A glutamate projects from a helix of a zinc-binding protein from an Actinomycetes bacterium, with two lysines close by. This charged patch, bordered by nonpolar side chains, loops and strands, is the site for an antibody Fv. All structures and outcomes here are predictions; none rests on measurement.

Target: MIGVMPCSGACNVGQMSTKAVVESIRRRPGEIGFVCALGLPLQIPGIVKKAHENYTHHIAVNGCSVACATKALQSVGIEPEASLLVTEAICYEKNGDLTDETRLPELVDRVLAEVDAVATRRS

Starting Fv: VH: QVQLQQPGAELVKPGASVKMSCKASGYTSPINLMTWVKQRPGQGLEWIGDIVTRTGNTNYNEKFKSKATLTVDTSSSTAYMQLRSLTSEDSAVYYCARTDYGENPSKPAEEYWGQGTSVTVSS VL: DIVLTQSPVSLAVSLGQRATISCRASESISDDKQGLFYWYQQKPGQAPKLLIYRISELASGIPARFSGSGSRTDFTLTIHPVEADDVATYYCQQSNEEYTTFGGGTKLEIK

In silico complex, binder last:
């Protein structure tokens, strides 16, 4: 099972990363789990345990180049197998409009493509 | 190889507190959990709580939140559990366990158990 | 909280035969194909010993005659063939982000 961590969502691309991961879970039932963006870097015991023990591979979906999701996984000793950057994945600028969902369907397709690629390498 | 050292027995009076130790020796992973478990005579296992040794962050069984306090002393590689307001219901064996996580979540975590501390609450 | 109900409470099995221990969860443990579900063996006077993690994965050093299966709410530990060294109490365990719970235990004896 693949754990996928989105950005916390302080900007349009961060919000889209969360929405895209949620939609990807809906489209791949039983294949993808949502990794908690706040609890993991805080090292909440049950969240650290789940991240390490429930998932064999991880994907980070970062909103922008700060790469918070990647850094959060790395903070608990997890190297994500893939790190997406939404601004690059869908060629779209970061802005402060938290409701901006422009190109969200394209982002979902990119997340699903990465999930499928990781799943193929696992087998 | 990690070994966990617990004191063998504690005899305490009703209403008192007891603080028991769990000292880790051997190689230790930087990302790890210490777990505490209660077992009354002839009874099953009961989870008390977890602590992340790096941060001191905890999750408690709600039943034990007012009873137990988990702490760590990283300088001595020792985890502690304090039980307060002791009653005969607290007479049990208390185990500590340690789960060490590697940097590769595809590999199993290493799990180690102490021998248990037998707490007897008697007037 | 998720309650784990083990059955039977005890069983007696002849050497070389199959032992089957069930654990039922009050709620689905895995919203995914894998979950934090474990089996432990405990012999008298000893600490618990991990047998199975992630529902069906053998812990290090555990012989292949132990196997785990199940999903969602229904989980099974199978021991085949049963050996004398398997006399113990067996516990299922689940964990989530907030807490861990154990089953009530199943005592295995040799008939």
């Amino acid at each position: 099972m693949i754990g996928v961590m989105p950005c916390s969502g302080a900007c349009n691309v961060g919000q889209m990363s969360t929405k895209a991961v949620v939609e990807s879970i809906r489209r791949r039932p039983g294949e993808i789990g949502f990794v908690c963006a706040l609890g993991l870097p805080l090292q909440i015991p049950g969240i650290v345990k789940k991240a390490h023990e429930n998932y064999t591979h991880h994907i980070a979906v970062n909103g922008c180049s700060v790469a918070c999701a990647t850094k959060a996984l790395q903070s608990v000793g997890i190297e994500p197998e893939a790190s997406l950057l939404v601004t690059e994945a869908i060629c779209y600028e970061k802005n402060g409009d938290l409701t901006d969902e422009t190109r969200l369907p394209e982002l979902v397709d990119r997340v699903l493509a990465e999930v499928d690629a990781v799943a193929t390498r696992r087998s | 190889q990690v070994q966990l050292q617990q004191p063998g027995a504690e005899l305490v009076k009703p209403g008192a507190s007891v603080k028991m130790s769990c000292k880790a020796s051997g190689y230790t992973s930087p990302i790890n959990l210490m777990t505490w478990v209660k077992q009354r005579p002839g009874q099953g296992l009961e989870w008390i709580g977890d602590i992340v040794t790096r941060t001191g962050n905890t999750n408690y069984n709600e039943k034990f939140k007012s009873k137990a306090t988990l702490t760590v002393d990283t300088s001595s590689s020792t985890a502690y559990m304090q039980l307060r307001s002791l009653t005969s219901e607290d007479s049990a064996v208390y185990y500590c366990a340690r789960t060490d996580y590697g940097e590769n979540p595809s590999k199993p975590a290493e799990e180690y158990w102490g021998q248990g501390t037998s707490v007897t609450v008697s007037s | 909280d998720i309650v784990l109900t083990q059955s039977p409470v005890s069983l007696a099995v002849s050497l070389g035969q199959r032992a089957t221990i069930s654990c039922r969860a009050s709620e689905s443990i895995s919203d995914d194909k894998q979950g934090l579900f474990y089996w432990y063996q405990q012999k008298p006077g000893q600490a618990p010993k991990l047998l199975i993690y992630r529902i069906s994965e053998l812990a290090s050093g555990i012989p292949a005659r132990f196997s785990g299966s199940g999903s969602r709410t229904d989980f099974t530990l199978t021991i085949h063939p049963v050996e004398a060294d398997d006399v113990a109490t067996y516990y299922c365990q689940q964990s989530n982000e907030e807490y861990t719970t154990f089953g009530g235990g199943t005592k295995l004896e040799i008939k």

Numbering runs sequentially along each chain and follows no antibody scheme. The glutamate is the target's E53, and the lysines are K49 and K50.

The first mutant is heavy-chain I31A + light-chain E97R. I31 rests against the target's V76, while E97 touches I47 and forms a salt bridge with K50. This variant is predicted to bind far less strongly than the starting design. No reliable pose emerges. A shrunken nonpolar contact and a positive charge facing lysine could each be responsible.

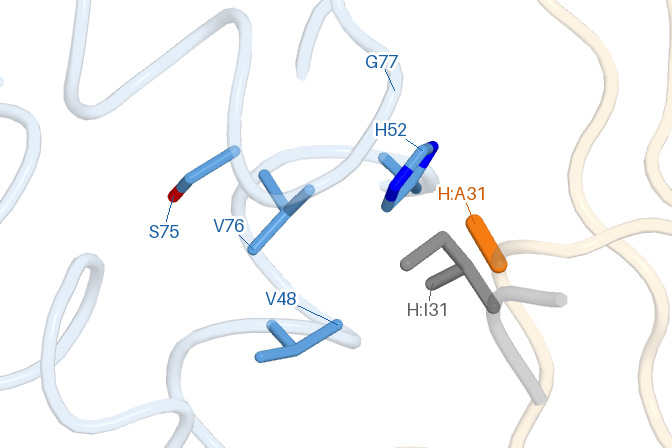
Heavy-chain I31A near the target's S75 and V76, with the old side chain gray, the new one orange and the target's residues blue. Each close-up shows one of several predicted models, with close polar atoms joined by dashes; some don't hold up in repeat predictions, and the text doesn't count them.

Heavy-chain V52M + R54Q alters CDR-H2, where V52 touches the target's Q43 and P45, and R54 hydrogen-bonds to the backbone of S75. This binder is predicted to bind more strongly than the starting design, and both substitutions are kept. M52 retains the valine's contacts and reaches the target's V48, while Q54 bonds to Q43 instead. Fuller nonpolar coverage, the new polar partner, or both may help.

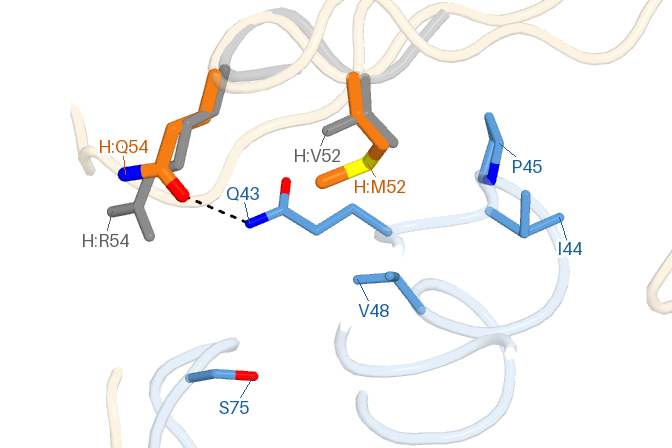
Heavy-chain V52M + R54Q beside the target's Q43, P45, V48 and S75.

In heavy-chain N57T + light-chain L36R, the outgoing asparagine bonds to the backbone of the target's L42, and the leucine lies against K49, E53 and N54. In predicted binding, the pair is inferior to the best design so far. T57 preserves the backbone bond. R36 bonds to the target's N54 but brings positive charge close to K49, a plausible cost.

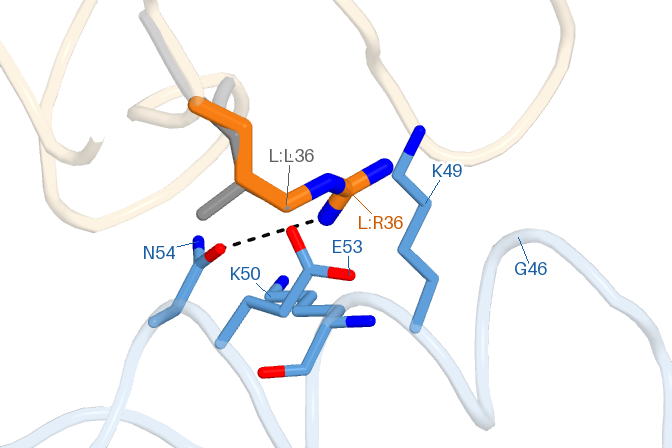
Light-chain L36R among the target's K49, K50, E53 and N54.

Heavy-chain D50E + T99D replaces an aspartate touching the target's P45 and a threonine that grazes E53. Compared with the best design so far, it shows a computed loss of affinity. E50 gains a salt bridge to the target's K49, but D99 sits near the like-charged E53, and heavy-chain N59 loses its bond to the target's G46 backbone. These costs may outweigh the new ion pair.

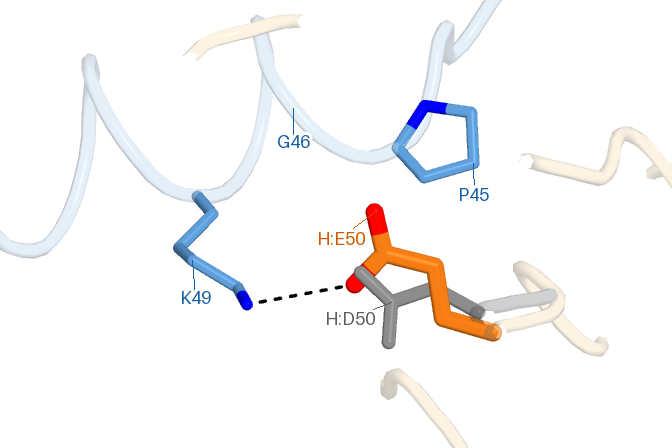
Heavy-chain D50E near the target's P45, G46 and K49.

Heavy-chain A109K + light-chain Q34K changes two residues with no persistent target contact in the best design so far. The variant is expected to bind more strongly, and both lysines are carried forward. K109 forms a salt bridge with the target's E53, whereas K34 still finds no lasting partner. Charge pairing is the likelier explanation, though neither substitution is tested alone.

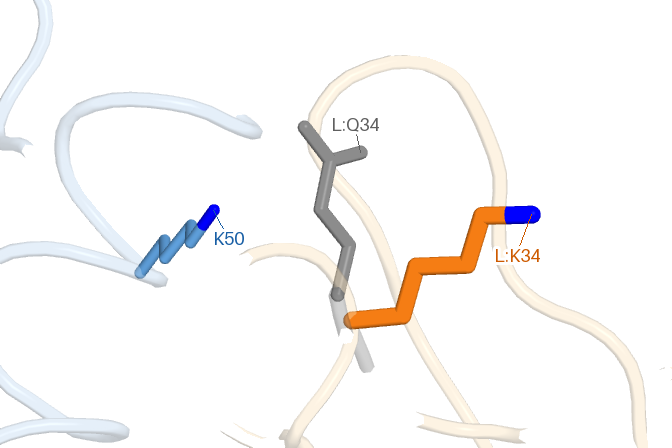
Light-chain Q34K with the target's K50.

Light-chain D32Q + K33N lies in CDR-L1, where the backbone of D32 bonds to the target's K50 and K33 only brushes that lysine. Modelled binding is stronger, and this mutant becomes the best design so far. Q32 hydrogen-bonds to the backbone of the target's strand residues I32 and F34, while its own backbone engages K50 and N54. N33 also bonds to the target's K50, and light-chain K34 now reaches the target's M1 and G30. Neutral amides, which both donate and accept hydrogen bonds, seem to anchor this loop well.

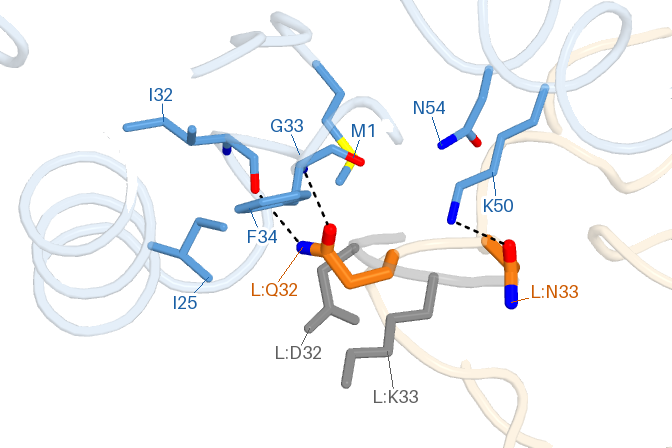
Light-chain D32Q + K33N against the target's I32, F34, K50 and N54.

Next is heavy-chain N59Q + light-chain L36M. N59 touches the target's P45 and bonds to the G46 backbone; L36 now meets K50, E53 and N54. The pair leaves predicted binding about on par with the best design so far, and is not kept. Both replacements preserve these contacts, Q59 adding the target's I44 and M36 adding K49. Similar chemistry appears to do a similar job.

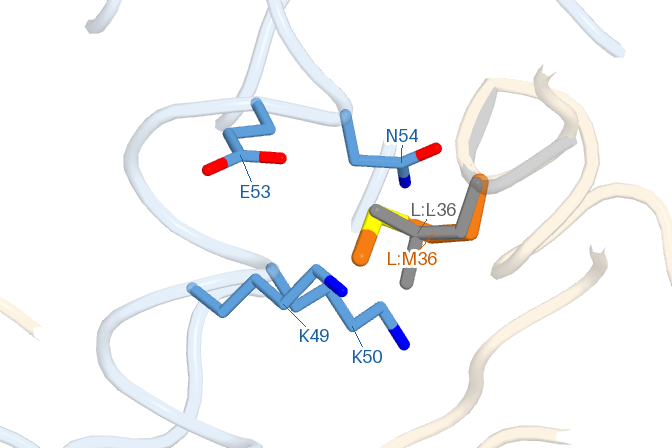
Light-chain L36M beside the target's K49, K50, E53 and N54.

Heavy-chain G102P + light-chain L36I changes that leucine again, along with a glycine that skims the target's H52 and G77. Relative to the best design so far, a large loss of affinity is predicted. P102 remains peripheral, and I36 trades the target's K50 for K49. Light-chain N33, K34 and G35 lose hydrogen bonds to the target. Isoleucine branches next to the backbone and may disturb CDR-L1, though proline could also strain CDR-H3.

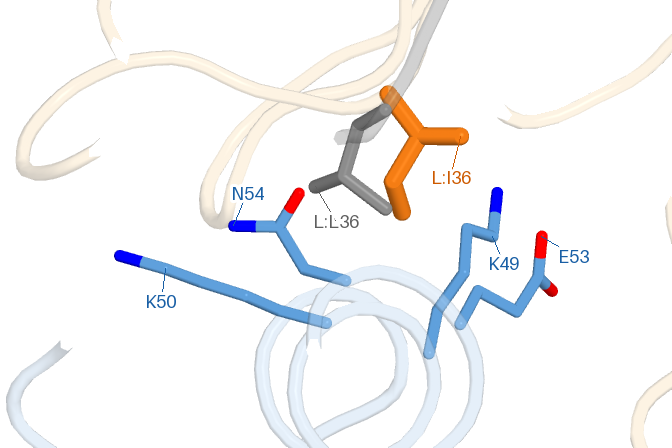
Light-chain L36I near the target's K49, K50, E53 and N54.

Heavy-chain T55Q + light-chain L36I pairs the same leucine substitution with a change to a threonine touching the target's Q43. This variant is expected to bind far less strongly than the best design so far. Q55 adds a bond to the target's P41 backbone, but I36 loses touch with E53, and light-chain N33 and K34 again lose their bonds. The repeated pattern points toward the isoleucine without isolating it.

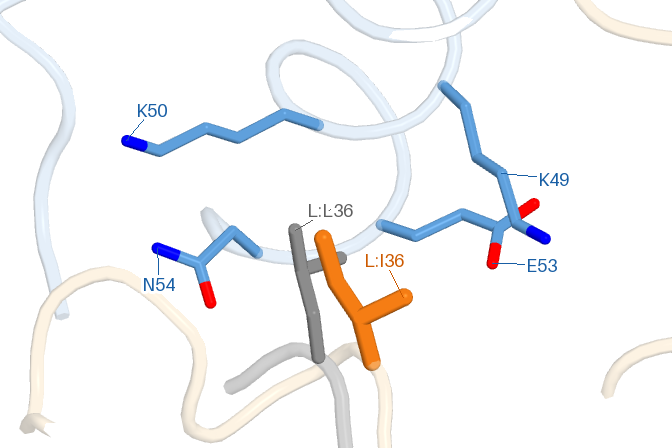
Light-chain L36I with the target's K49, K50, E53 and N54.

In heavy-chain Y101D + light-chain K34Q, the original tyrosine covers the target's V48, H52 and E53 and hydrogen-bonds to E53; the lysine touches M1 and bonds to the G30 backbone. Computed binding is far weaker than for the best design so far. D101 retains only the target's H52, and Q34 merely grazes N54. Replacing a broad ring with a small acid beside a glutamate is probably costly, as may be losing the lysine's contacts.

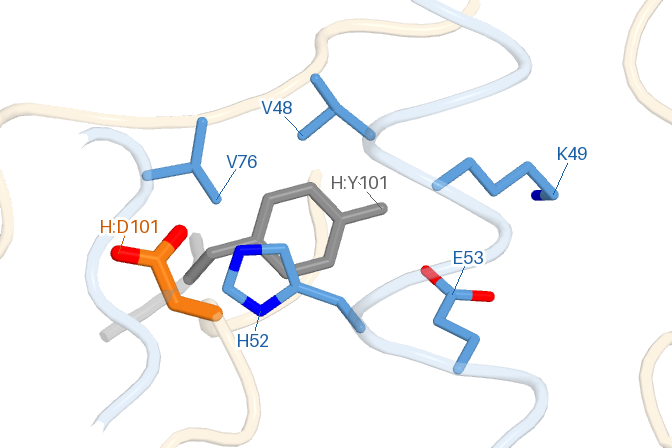
Heavy-chain Y101D facing the target's V48, H52 and E53.

Heavy-chain I31W + light-chain N96Y replaces the isoleucine on the target's V76 and an asparagine that scarcely reaches G46. The resulting binder is predicted to be inferior to the best design so far. W31 spreads over the target's S75, V76 and G77, but Y96 makes no lasting contact. Heavy-chain D50 and N59 and light-chain E97 lose contacts around the target's P45 to I47, which may offset the tryptophan's wider reach.

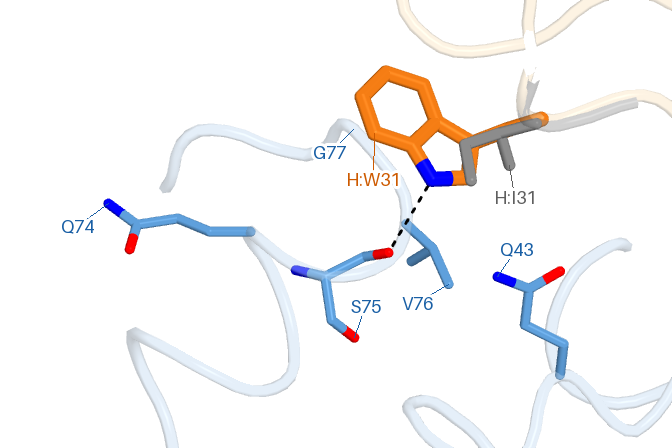
Heavy-chain I31W beside the target's S75, V76 and G77.

Light-chain Q32Y + N33Y exchanges the amides that bond to the target's strand backbone and K50. Against the best design so far, modelled affinity falls. Y32 bonds to the target's F34 backbone and K50 but no longer to I32, and Y33 touches K50 without bonding. Bulky rings seem less suited than amides to this polar network.

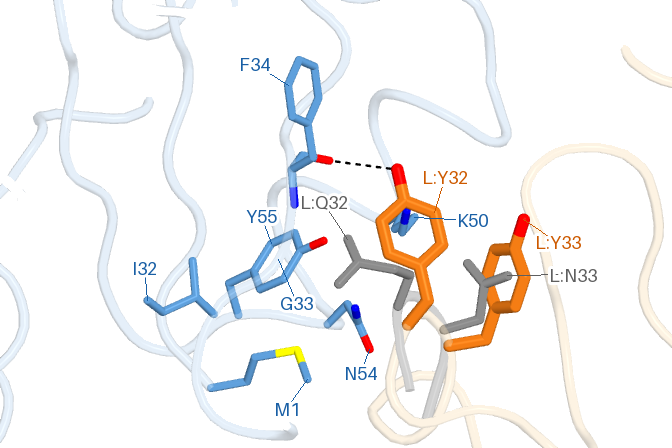
Light-chain Q32Y + N33Y near the target's I32, F34, K50 and N54.

Light-chain L36G + Y38R changes the leucine over the target's K50, E53 and N54, and a tyrosine that touches K49 and bonds to E53. The variant is expected to bind less strongly than the best design so far. G36 gives up nearly all contact, and R38 pairs with the target's E53 but also approaches K49. Lost packing and repulsion may both count against it.

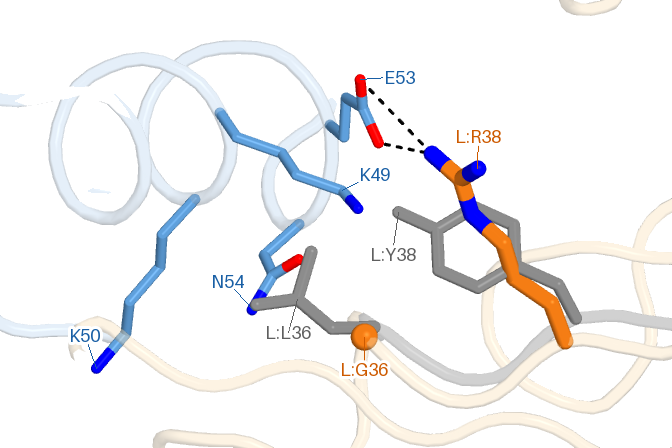
Light-chain L36G + Y38R opposite the target's K49, K50, E53 and N54.

Heavy-chain I31V + light-chain N96Y revisits the residues beside the target's V76 and G46. This binder is predicted to bind more weakly than the best design so far. V31 still touches the target's V76, and Y96 again has no stable partner. The same contacts around the target's P45 to I47 vanish as with I31W + N96Y, which casts suspicion on the shared tyrosine.

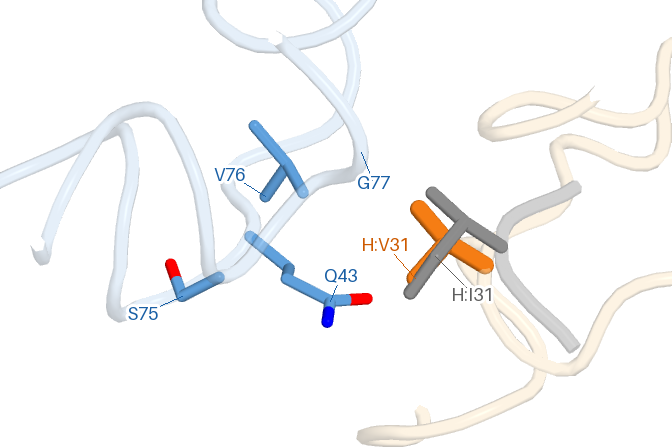
Heavy-chain I31V near the target's S75, V76 and G77.

The best design overall carries heavy-chain V52M + R54Q + A109K and light-chain D32Q + K33N + Q34K. Its interface is modelled with confidence, and it is predicted to bind far better than the starting design.

Final Fv: VH: QVQLQQPGAELVKPGASVKMSCKASGYTSPINLMTWVKQRPGQGLEWIGDIMTQTGNTNYNEKFKSKATLTVDTSSSTAYMQLRSLTSEDSAVYYCARTDYGENPSKPKEEYWGQGTSVTVSS VL: DIVLTQSPVSLAVSLGQRATISCRASESISDQNKGLFYWYQQKPGQAPKLLIYRISELASGIPARFSGSGSRTDFTLTIHPVEADDVATYYCQQSNEEYTTFGGGTKLEIK

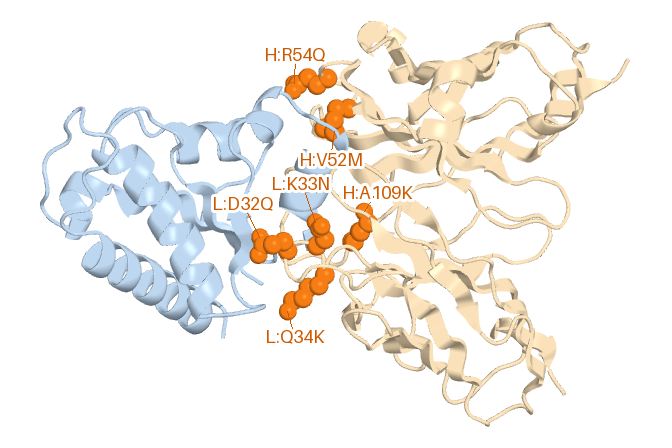
The final complex, with the target pale blue, the binder pale orange and the side chains that differ from the start as orange spheres.

The predictions favor surrounding the target's E53 with tyrosines at heavy-chain 101 and light-chain 38 and a lysine at heavy-chain 109. The target's K50 suits an acid at light-chain 97 and an amide at light-chain 33, while its strand backbone suits glutamine at light-chain 32. Light-chain 36 takes leucine or methionine against the helix. On the heavy chain, the favored choices are methionine at 52 over the target's P45 and V48, isoleucine at 31 on V76, and amides at 54, 57 and 59 for Q43 and the nearby backbone.

The predictions disfavor mutants that put positive charge near the target's K49 or acid near E53, even when they gain a salt bridge. They also disfavor those with isoleucine or glycine at light-chain 36, or tyrosines at light-chain 32 and 33 or at 96. Because every substitution comes paired with another, these single-position preferences remain inferences.